# Reading an antibody interface with a BlaI/MecI/CopY regulator

The starting design is an antibody Fv, made of VH and VL chains, modelled against a BlaI/MecI/CopY family transcriptional regulator from Actinomycetes.

Starting design: VH: EVKLVESGGGLVQPGGSLRLSCATSGFEFLFYYMAWVRQPPGKALEWLAFIRNELRKETTDYSASVKGRFTISRDNSQSILYLQMNTLRAEDSATYYCARGTQLGIRFSYWGQGTLVTVSA VL: QVLMTQTPLSLPVSLGDQASISCRSSQSSLSSIISRYREWYLQKPGQSPKLLIYKLSKRGSGVPDRFSGSGSGTDFTLKISRVEAEDLGVYYCFQSFGGPYTFGGGTKLEIK

Target: MFGLGERESAIMDVLWTAERPMKVREVLDSLEGRRLAYTTVMTILDNLHRKEWVQRAMGGLAYRYVPAFSREEAAARALRQVLQASGDPDGALLYFAESATDRESELLRAALGKKQRRS

A model of the two together, with the target as the first chain:
């Protein structure tokens, strides 16, 4: 899951959904169906901060947390990690491109066309 | 209460410079992307510049109309957004708005009241 | 260079009418695929702009449900089901993904 544990991923989902800075209590209250202690949520948020997945700042008497990057950016980072860990990154890219769906091909052409025009 | 208050507008001669400020309060400024948007009298809104938050290393984007002449910057400790405007031209005459984006993008939910810049000889 | 063309430039209405404002992006490849990053702003006379619609169809805070946004590809539309006096002003579409970030030219909603 983007290289995160199950609890870390759940907390990131809360932050991405909220679209605002959140305190530990607010994150805890938003974790539906999970009975975590306040200190457990705080520890996970501190670990996410150390991993640079969230940013925090003092807002009043408590830290508030925001995602460092979007859900889409997290997915792109995970894809790059898979590619870099493969035995043949160039081959993996070629196979992906050859098997790309029509939608994937359309998006890739648009994005790459923009880069070529800048050069 | 989220507040954005622009200041520093005024009358300036062509080729001159101005520095606009946007004082902010009621939110954790350092988390938010920020922007400047202008509106010449009786004309459409024009986005000018965009600055990301601290985690994104405050990287910037500019419209072609101001790139090289204007500089967006921020002071996260004072919660102030700036626009340094150099080499001003008559077509830069407009009301200049400060706008707050999101933590990850440029959706402008809050705007200041604007500050008027007039460039004339 | 992305152009956002709004139609009509001026839309005279009677109170209670339905109104429809269109916006078309000139950059078909990015705009047609990334339709979620479309916004509408209202600027009432003498006021700063206010967010009405974001992510194509989501209403901003405090925005009445008579406002709706839709679209696909390069074309998107703002509809007002029953125009009220507080809805008068200039409407701007905006594209918020992938730069350049551009506003449309504006549509003035005014009483007949």
């Amino acid at each position: 899951m983007f290289g995160l544990g199950e609890r870390e991923s759940a907390i990131m989902d809360v932050l991405w959904t909220a679209e605002r800075p959140m305190k530990v209590r607010e994150v805890l209250d938003s974790l539906e169906g999970r009975r975590l202690a306040y200190t457990t949520v705080m520890t996970i948020l501190d670990n996410l901060h150390r991993k640079e997945w969230v940013q925090r700042a003092m807002g009043g008497l408590a830290y508030r947390y925001v995602p460092a990057f979007s859900r889409e950016e997290a997915a792109a980072r995970a894809l790059r990690q898979v590619l870099q860990a493969s035995g043949d990154p160039d081959g993996a890219l070629l196979y992906f491109a050859e098997s790309a769906t029509d939608r994937e091909s359309e998006l890739l052409r648009a994005a790459l066309g923009k880069k070529q025009r800048r050069s | 209460e989220v507040k954005l208050v622009e200041s520093g507008g005024g009358l300036v001669q062509p080729g001159g410079s101005l520095r606009l400020s946007c004082a902010t309060s009621g939110f954790e400024f350092l988390f938010y992307y920020m922007a400047w948007v202008r509106q010449p009298p009786g004309k459409a809104l024009e986005w000018l510049a965009f600055i990301r938050n601290e985690l994104r290393k405050e990287t910037t984007d500019y419209s072609a109309s101001v790139k090289g002449r204007f500089t967006i910057s921020r002071d996260n400790s004072q919660s102030i957004l700036y626009l340094q405007m150099n080499t001003l031209r008559a077509e830069d005459s407009a009301t200049y708005y400060c706008a707050r984006g999101t933590q990850l993008g440029i959706r402008f939910s809050y705007w200041g009241q604007g500050t008027l810049v007039t460039v004339s000889a | 260079q992305v152009l956002m063309t709004q139609t009509p430039l001026s839309l005279p209405v009677s109170l209670g009418d339905q109104a429809s404002i269109s916006c078309r992006s000139s950059q078909s490849s990015l705009s047609s695929i990334i339709s979620r990053y479309r916004e509408w702003y209202l600027q009432k006379p003498g006021q700063s702009p206010k967010l009405l619609i974001y992510k194509l169809s989501k209403r901003g805070s405090g925005v009445p449900d008579r406002f709706s946004g839709s679209g696909s590809g390069t074309d998107f539309t703002l509809k007002i089901s029953r125009v009220e006096a507080e809805d008068l002003g200039v409407y701007y579409c905006f594209q918020s993904f992938g730069g350049p970030y551009t506003f449309g030219g504006g549509t003035k909603l005014e009483i007949k």

Numbering is sequential along each chain, and binder residues are marked VH or VL. VH F31 lies across target P21, Q55, R56, A57, R64 and V66, while VH Q103 and L104 meet neighbouring strand and loop residues. Salt bridges surround this patch, including VH E28 to target R64. VL reaches a helix bearing target E106, L107 and K114. Every structure and binding outcome here comes from computation, not experiment.

## Trial 1: VH Y32R + VH R56Y + VL L30N + VL G99P

VH Y32 rests on target P21, and VH R56 bonds to target E73 and the A68 backbone. VL L30 grazes target A110 and K114, and the VL G99 backbone hydrogen-bonds to that lysine. What happens when all four change?

Result: Computed binding goes down sharply, and no reliable pose emerges. Tyrosine cannot keep the salt bridge and proline restricts the backbone, but no single substitution can be blamed.

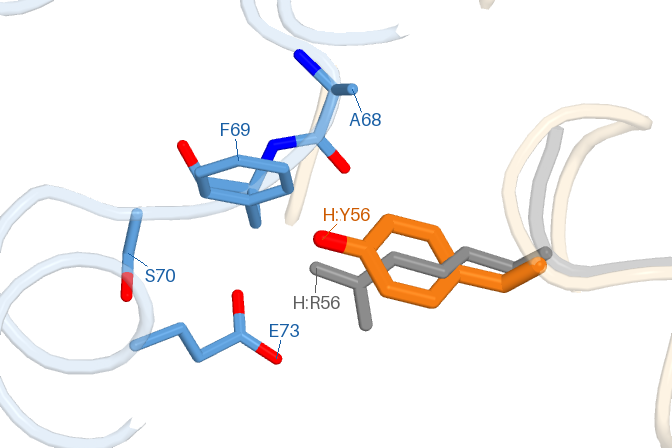
VH R56Y laid onto the earlier pose, with the old side chain gray, the new one orange and target A68, F69, S70 and E73 blue. In every panel, a dashed line is a polar contact in that particular model; only those that persist from model to model count as bonds in the text.

## Trial 2: VH F31W

VH F31 covers target P21 and the strands around A57 and V66. How does a larger ring fare there?

Result: The variant is predicted to bind worse. Its placement is uncertain; tryptophan may be too bulky for a surface that accommodates phenylalanine.

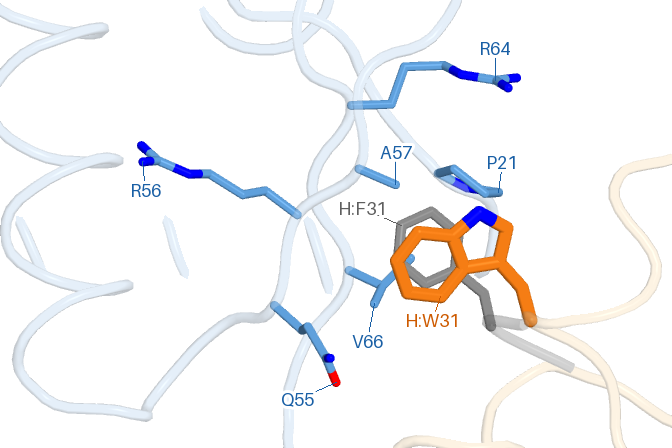
VH F31W with target P21, Q55, R56, A57, R64 and V66.

## Trial 3: VH E28M + VH L30W

VH E28 pairs with target R64, and VH L30 leans on target A57. What do methionine and tryptophan do in their places?

Result: The design ranks lower and cannot be placed with confidence. Losing the charge that complements target R64 is a plausible cause, as is crowding near A57.

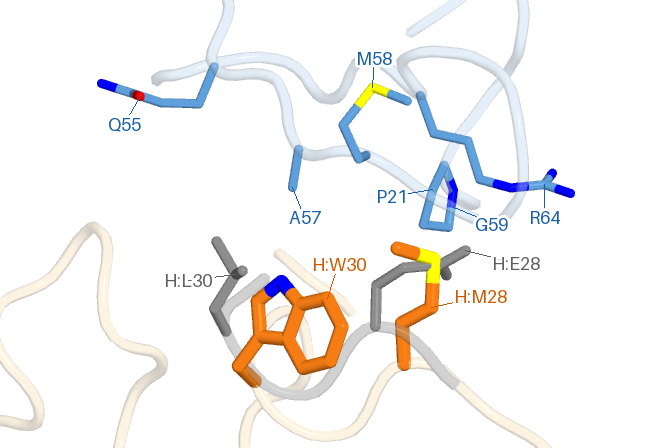
VH E28M + VH L30W with target residues including P21, A57 and R64.

## Trial 4: VH L55G + VL Y54F

VH L55 sits against target Q55 and A68, while framework residue VL Y54 brushes target E19. What follows from removing the former's side chain and the latter's hydroxyl?

Result: Computed binding goes up, and this becomes the working design. The VH G55 backbone hydrogen-bonds to target Q55, while VL F54 has no lasting contact. Glycine may let the loop approach differently, though either substitution could be responsible.

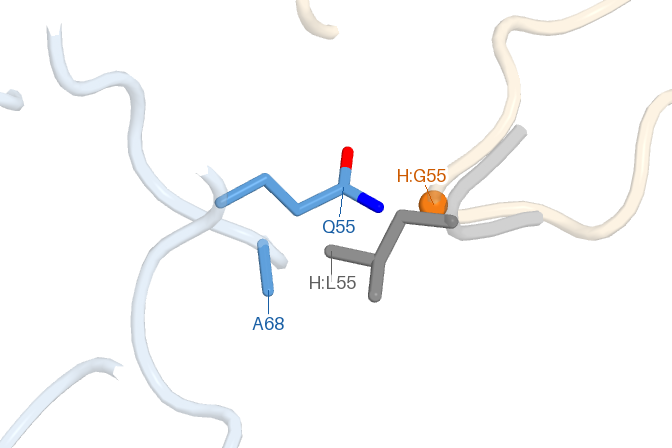
VH L55G with target Q55 and A68.

## Trial 5: VH Y32F

VH Y32 lies against target P21. Does its hydroxyl matter?

Result: The ranking hardly moves, and tyrosine stays. Phenylalanine meets the same proline, suggesting that the ring supplies the contact.

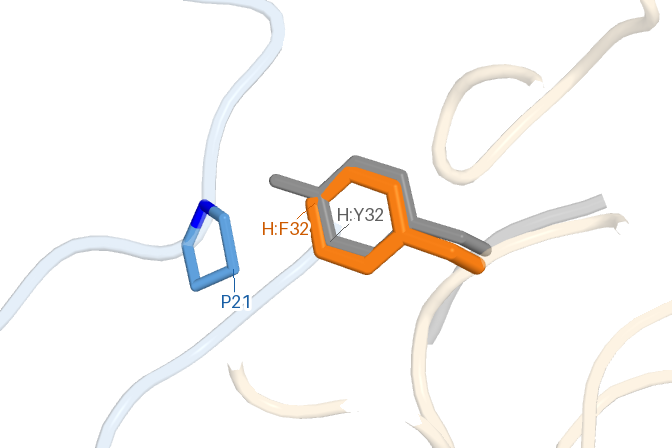
VH Y32F with target P21.

## Trial 6: VL F97Y

VL F97 has no consistent contact with the target. What does adding a hydroxyl do?

Result: The variant is expected to be a stronger binder, so VL Y97 joins the working design. It only grazes target K114, too little to explain the gain clearly.

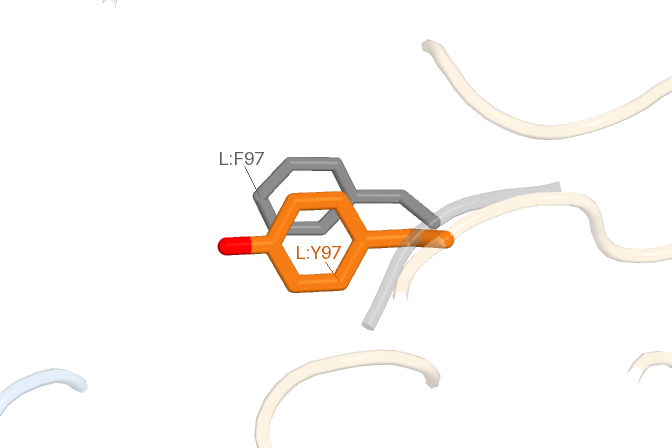
VL F97Y, with no target residue close enough to be drawn.

## Trial 7: VH G55I + VH R56K + VH Q103I + VH L104F

VH G55 now only brushes target Q55, and VH R56 bonds to target E73 and the A68 backbone. VH Q103 meets target E19 and V66, and VH L104 meets target F69 and S70. How do two isoleucines, a lysine and a phenylalanine compare?

Result: This combination ranks higher, and all four substitutions are carried forward. VH I55 contacts target Q55 and A68, VH K56 keeps only the salt bridge, VH I103 retains its neighbours, and VH F104 adds target P67. Elsewhere, VH F31 loses target Q55 and R64, and VL K55 loses its bridge to target E19. Better nonpolar coverage from target V66 to F69 may outweigh these losses, but the credit belongs to the group.

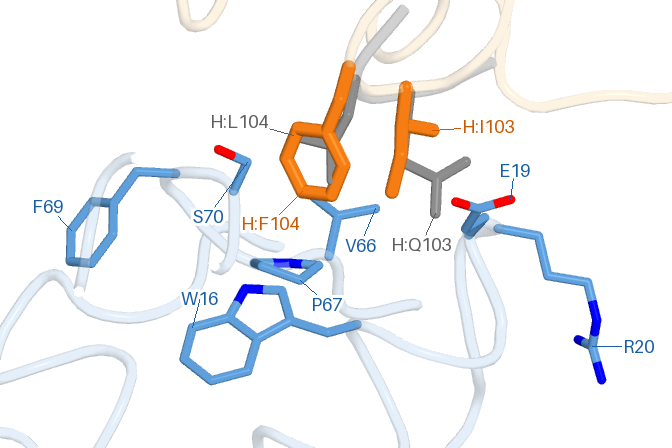
VH L104F + VH Q103I with target residues including E19, V66, P67, F69 and S70.

## Trial 8: VH I55V + VH F104Y + VL S31H + VL L56A

VH I55 touches target Q55 and A68, and VH F104 covers target P67, F69 and S70. Neither VL residue has a regular partner. Where do these substitutions lead?

Result: Computed binding goes down. The four positions have the same contacts as before, leaving the cause unclear. Valine may fill less space, or the tyrosine hydroxyl may be costly to bury.

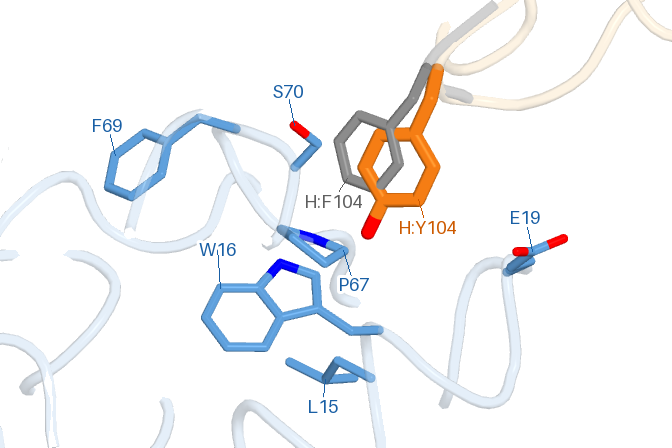
VH F104Y with target residues including W16, P67, F69 and S70.

## Trial 9: VH Y32D + VL L30I + VL Y97I + VL G99V

VH Y32 rests on target P21, and VL L30 on target A110. VL Y97 skims target A111 and K114, and the VL G99 backbone bonds to that lysine. What comes of an acid and three branched side chains?

Result: The variant is predicted to bind far worse. VL I30 keeps its contact, but the other three positions disengage. VH L30 also leaves target A57, although VL K55 regains target E19. The losses probably add up, and aspartate is a poor stand-in for a ring against proline.

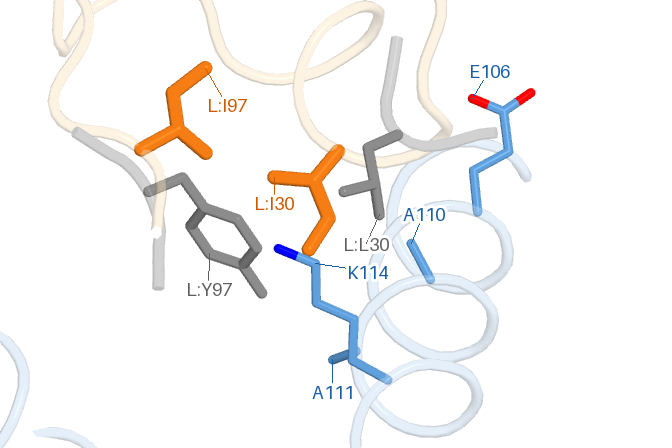
VL L30I + VL Y97I with target E106, A110, A111 and K114.

## Trial 10: VH I55V + VL S31Y + VL I33S + VL G98Q

VH I55 meets target Q55 and A68, while VL S31 has no stable contact. VL I33 lies on target L107, and the VL G98 backbone bonds to target K114. How does this set compare?

Result: It ranks lower, despite new contacts. VL Q98 touches target K114 and hydrogen-bonds to R117, VL Y97 engages target K114, and VL Y31 grazes target E106. VH V55 keeps its partners, but VL S33 scarcely reaches target L107. Reduced hydrophobic packing may cost more than the additions return.

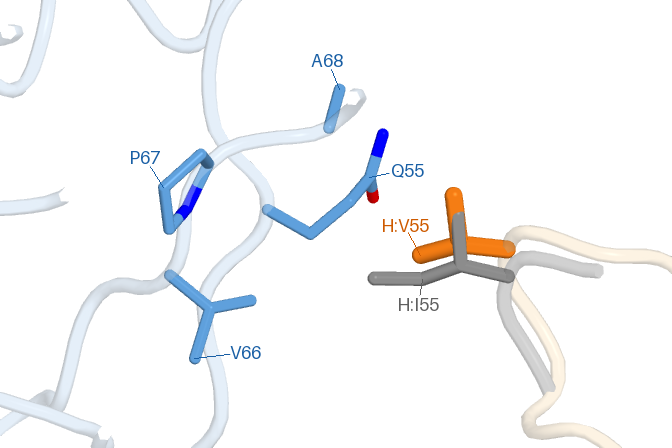
VH I55V with target Q55, V66, P67 and A68.

## Trial 11: VL G98Q

VL G98 bonds through its backbone to target K114. What does glutamine do alone?

Result: Computed binding is about the same, so glycine stays. VL Q98 trades the bond for contact with target R117, and neighbouring contacts rearrange, perhaps balancing out. This suggests that the previous decline involves the other substitutions.

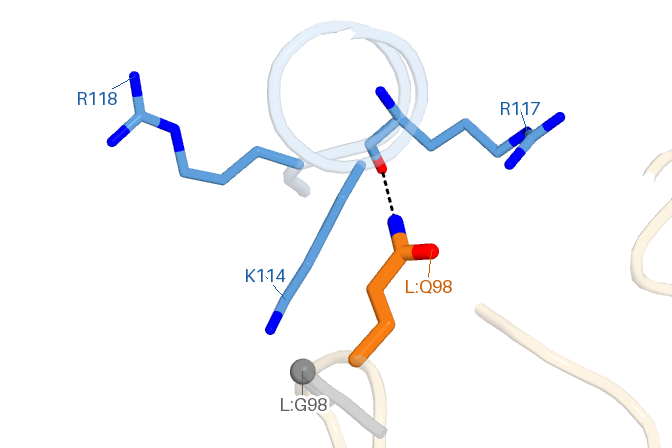
VL G98Q with target K114, R117 and R118.

## Trial 12: VH Y32N + VH I103G

VH Y32 contacts target P21, and VH I103 contacts target E19 and V66. What if both become smaller?

Result: The design is expected to be a much weaker binder, and it has no dependable pose. Both substitutions remove nonpolar surface from the main patch, a likely cause, though their shares cannot be separated.

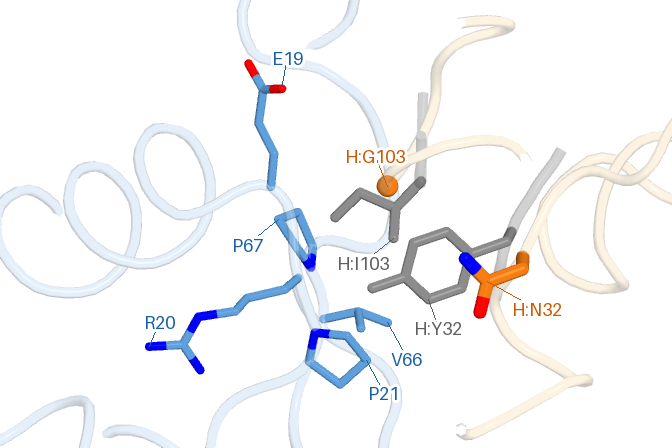
VH I103G + VH Y32N with target E19, R20, P21, V66 and P67.

## Trial 13: VL I34S + VL G99S

VL I34 makes no sustained contact, while the VL G99 backbone bonds to target K114. What is the effect of two serines?

Result: The variant ranks about level, and the working design stands. VL S34 remains unengaged, and VL S99 just brushes target K114 and R118, so that hydrogen bond appears dispensable here.

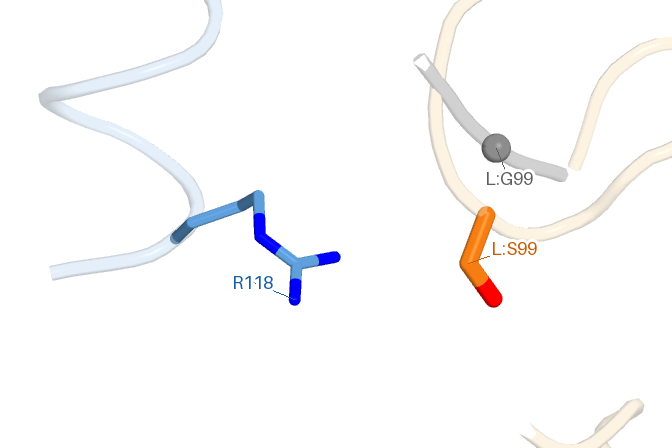
VL G99S with target R118.

## Trial 14: VL S31F

VL S31 has no regular partner on the target. Does an aromatic ring change matters?

Result: Predicted binding is essentially unchanged, and serine stays. The ring finds no steady partner either. VL K55 bridges to target E19 and VL Y97 settles against target K114, without evident benefit.

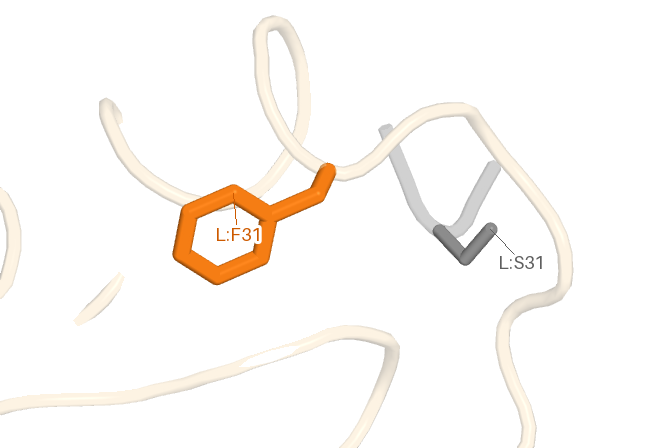
VL S31F, with the old binder laid onto the new pose and no target residue close enough to be drawn.

## Trial 15: VH G105R

VH G105 follows VH F104 but has no lasting target contact. What does a long, positive side chain do here?

Result: The two designs rank about equally, and glycine is retained. VH R105 forms a salt bridge with target E72, whose value may be offset by the cost of shedding water and ordering the side chain.

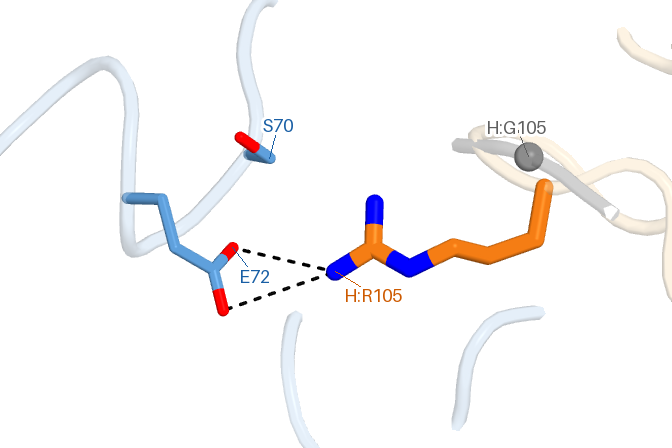
VH G105R with target S70 and E72.

## Trial 16: VH R107K

VH R107 forms a salt bridge with target E19. Does the kind of positive group matter?

Result: Computed binding holds steady, and arginine stays. Lysine makes the same bridge, so either cation seems to serve.

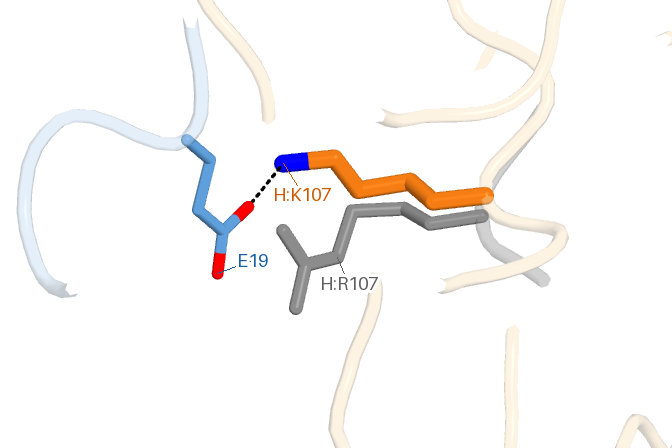
VH R107K with target E19.

## Trial 17: VH I103P

VH I103 lies against target E19 and V66. How does proline fare in its place?

Result: It is predicted to bind worse. Both contacts persist and VL K55 regains target E19, so the contacts do not explain the decline. Proline may strain the loop or fill the space less well.

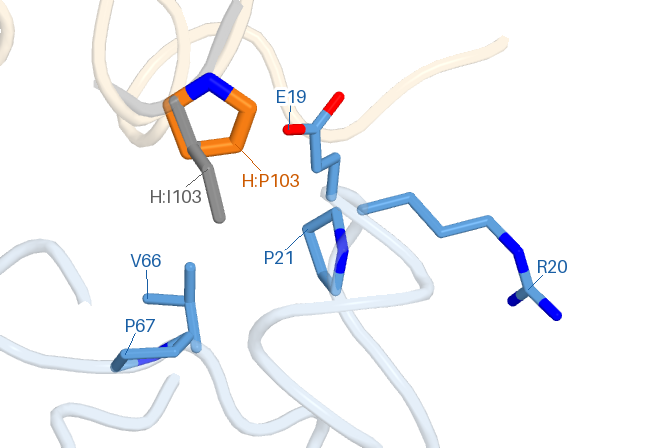
VH I103P with target E19, R20, P21, V66 and P67.

## The final design

The best design overall is the working design from trial 7. Relative to the start, it carries VH L55I + VH R56K + VH Q103I + VH L104F + VL Y54F + VL F97Y. It ranks far higher than the starting design, and its interface is predicted with moderate confidence.

Final design: VH: EVKLVESGGGLVQPGGSLRLSCATSGFEFLFYYMAWVRQPPGKALEWLAFIRNEIKKETTDYSASVKGRFTISRDNSQSILYLQMNTLRAEDSATYYCARGTIFGIRFSYWGQGTLVTVSA VL: QVLMTQTPLSLPVSLGDQASISCRSSQSSLSSIISRYREWYLQKPGQSPKLLIFKLSKRGSGVPDRFSGSGSGTDFTLKISRVEAEDLGVYYCFQSYGGPYTFGGGTKLEIK

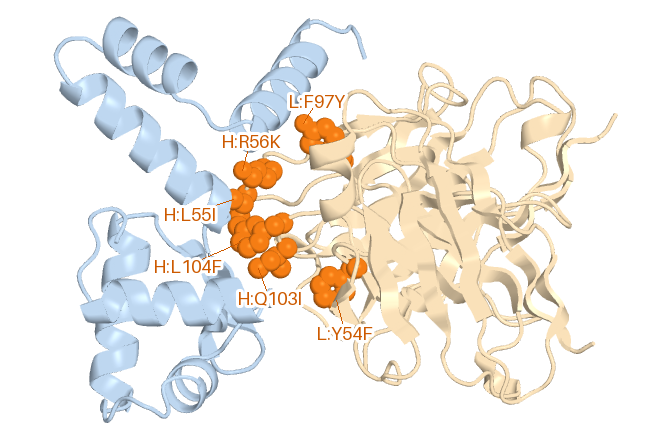
The final complex, with the target pale blue, the binder pale orange and side chains that differ from the start as orange spheres.

## What this target wants

The predictions favor nonpolar coverage of target P21 and the stretch from V66 to S70. That means phenylalanine over tryptophan at VH 31, tyrosine or phenylalanine at VH 32, and, supported as a group, isoleucines at VH 55 and 103 with phenylalanine at VH 104. Around this patch, the favored design has complementary charges: VH E28 for target R64, VH K56 for target E73, and arginine or lysine at VH 107 for target E19.

Along the target helix, it keeps hydrophobic VL L30 and I33 against target A110 and L107, and tyrosine outranks phenylalanine at VL 97. The VL G98 and G99 backbones bond to target K114, although glutamine at the first or serine at the second is tolerated.

The predictions disfavor proline at VH 103. They also suggest caution in removing the ring at VH 32 or putting valine at VH 55, though those declines always involve other substitutions. An extra salt bridge or hydrogen bond at the edge does not by itself promise better computed binding.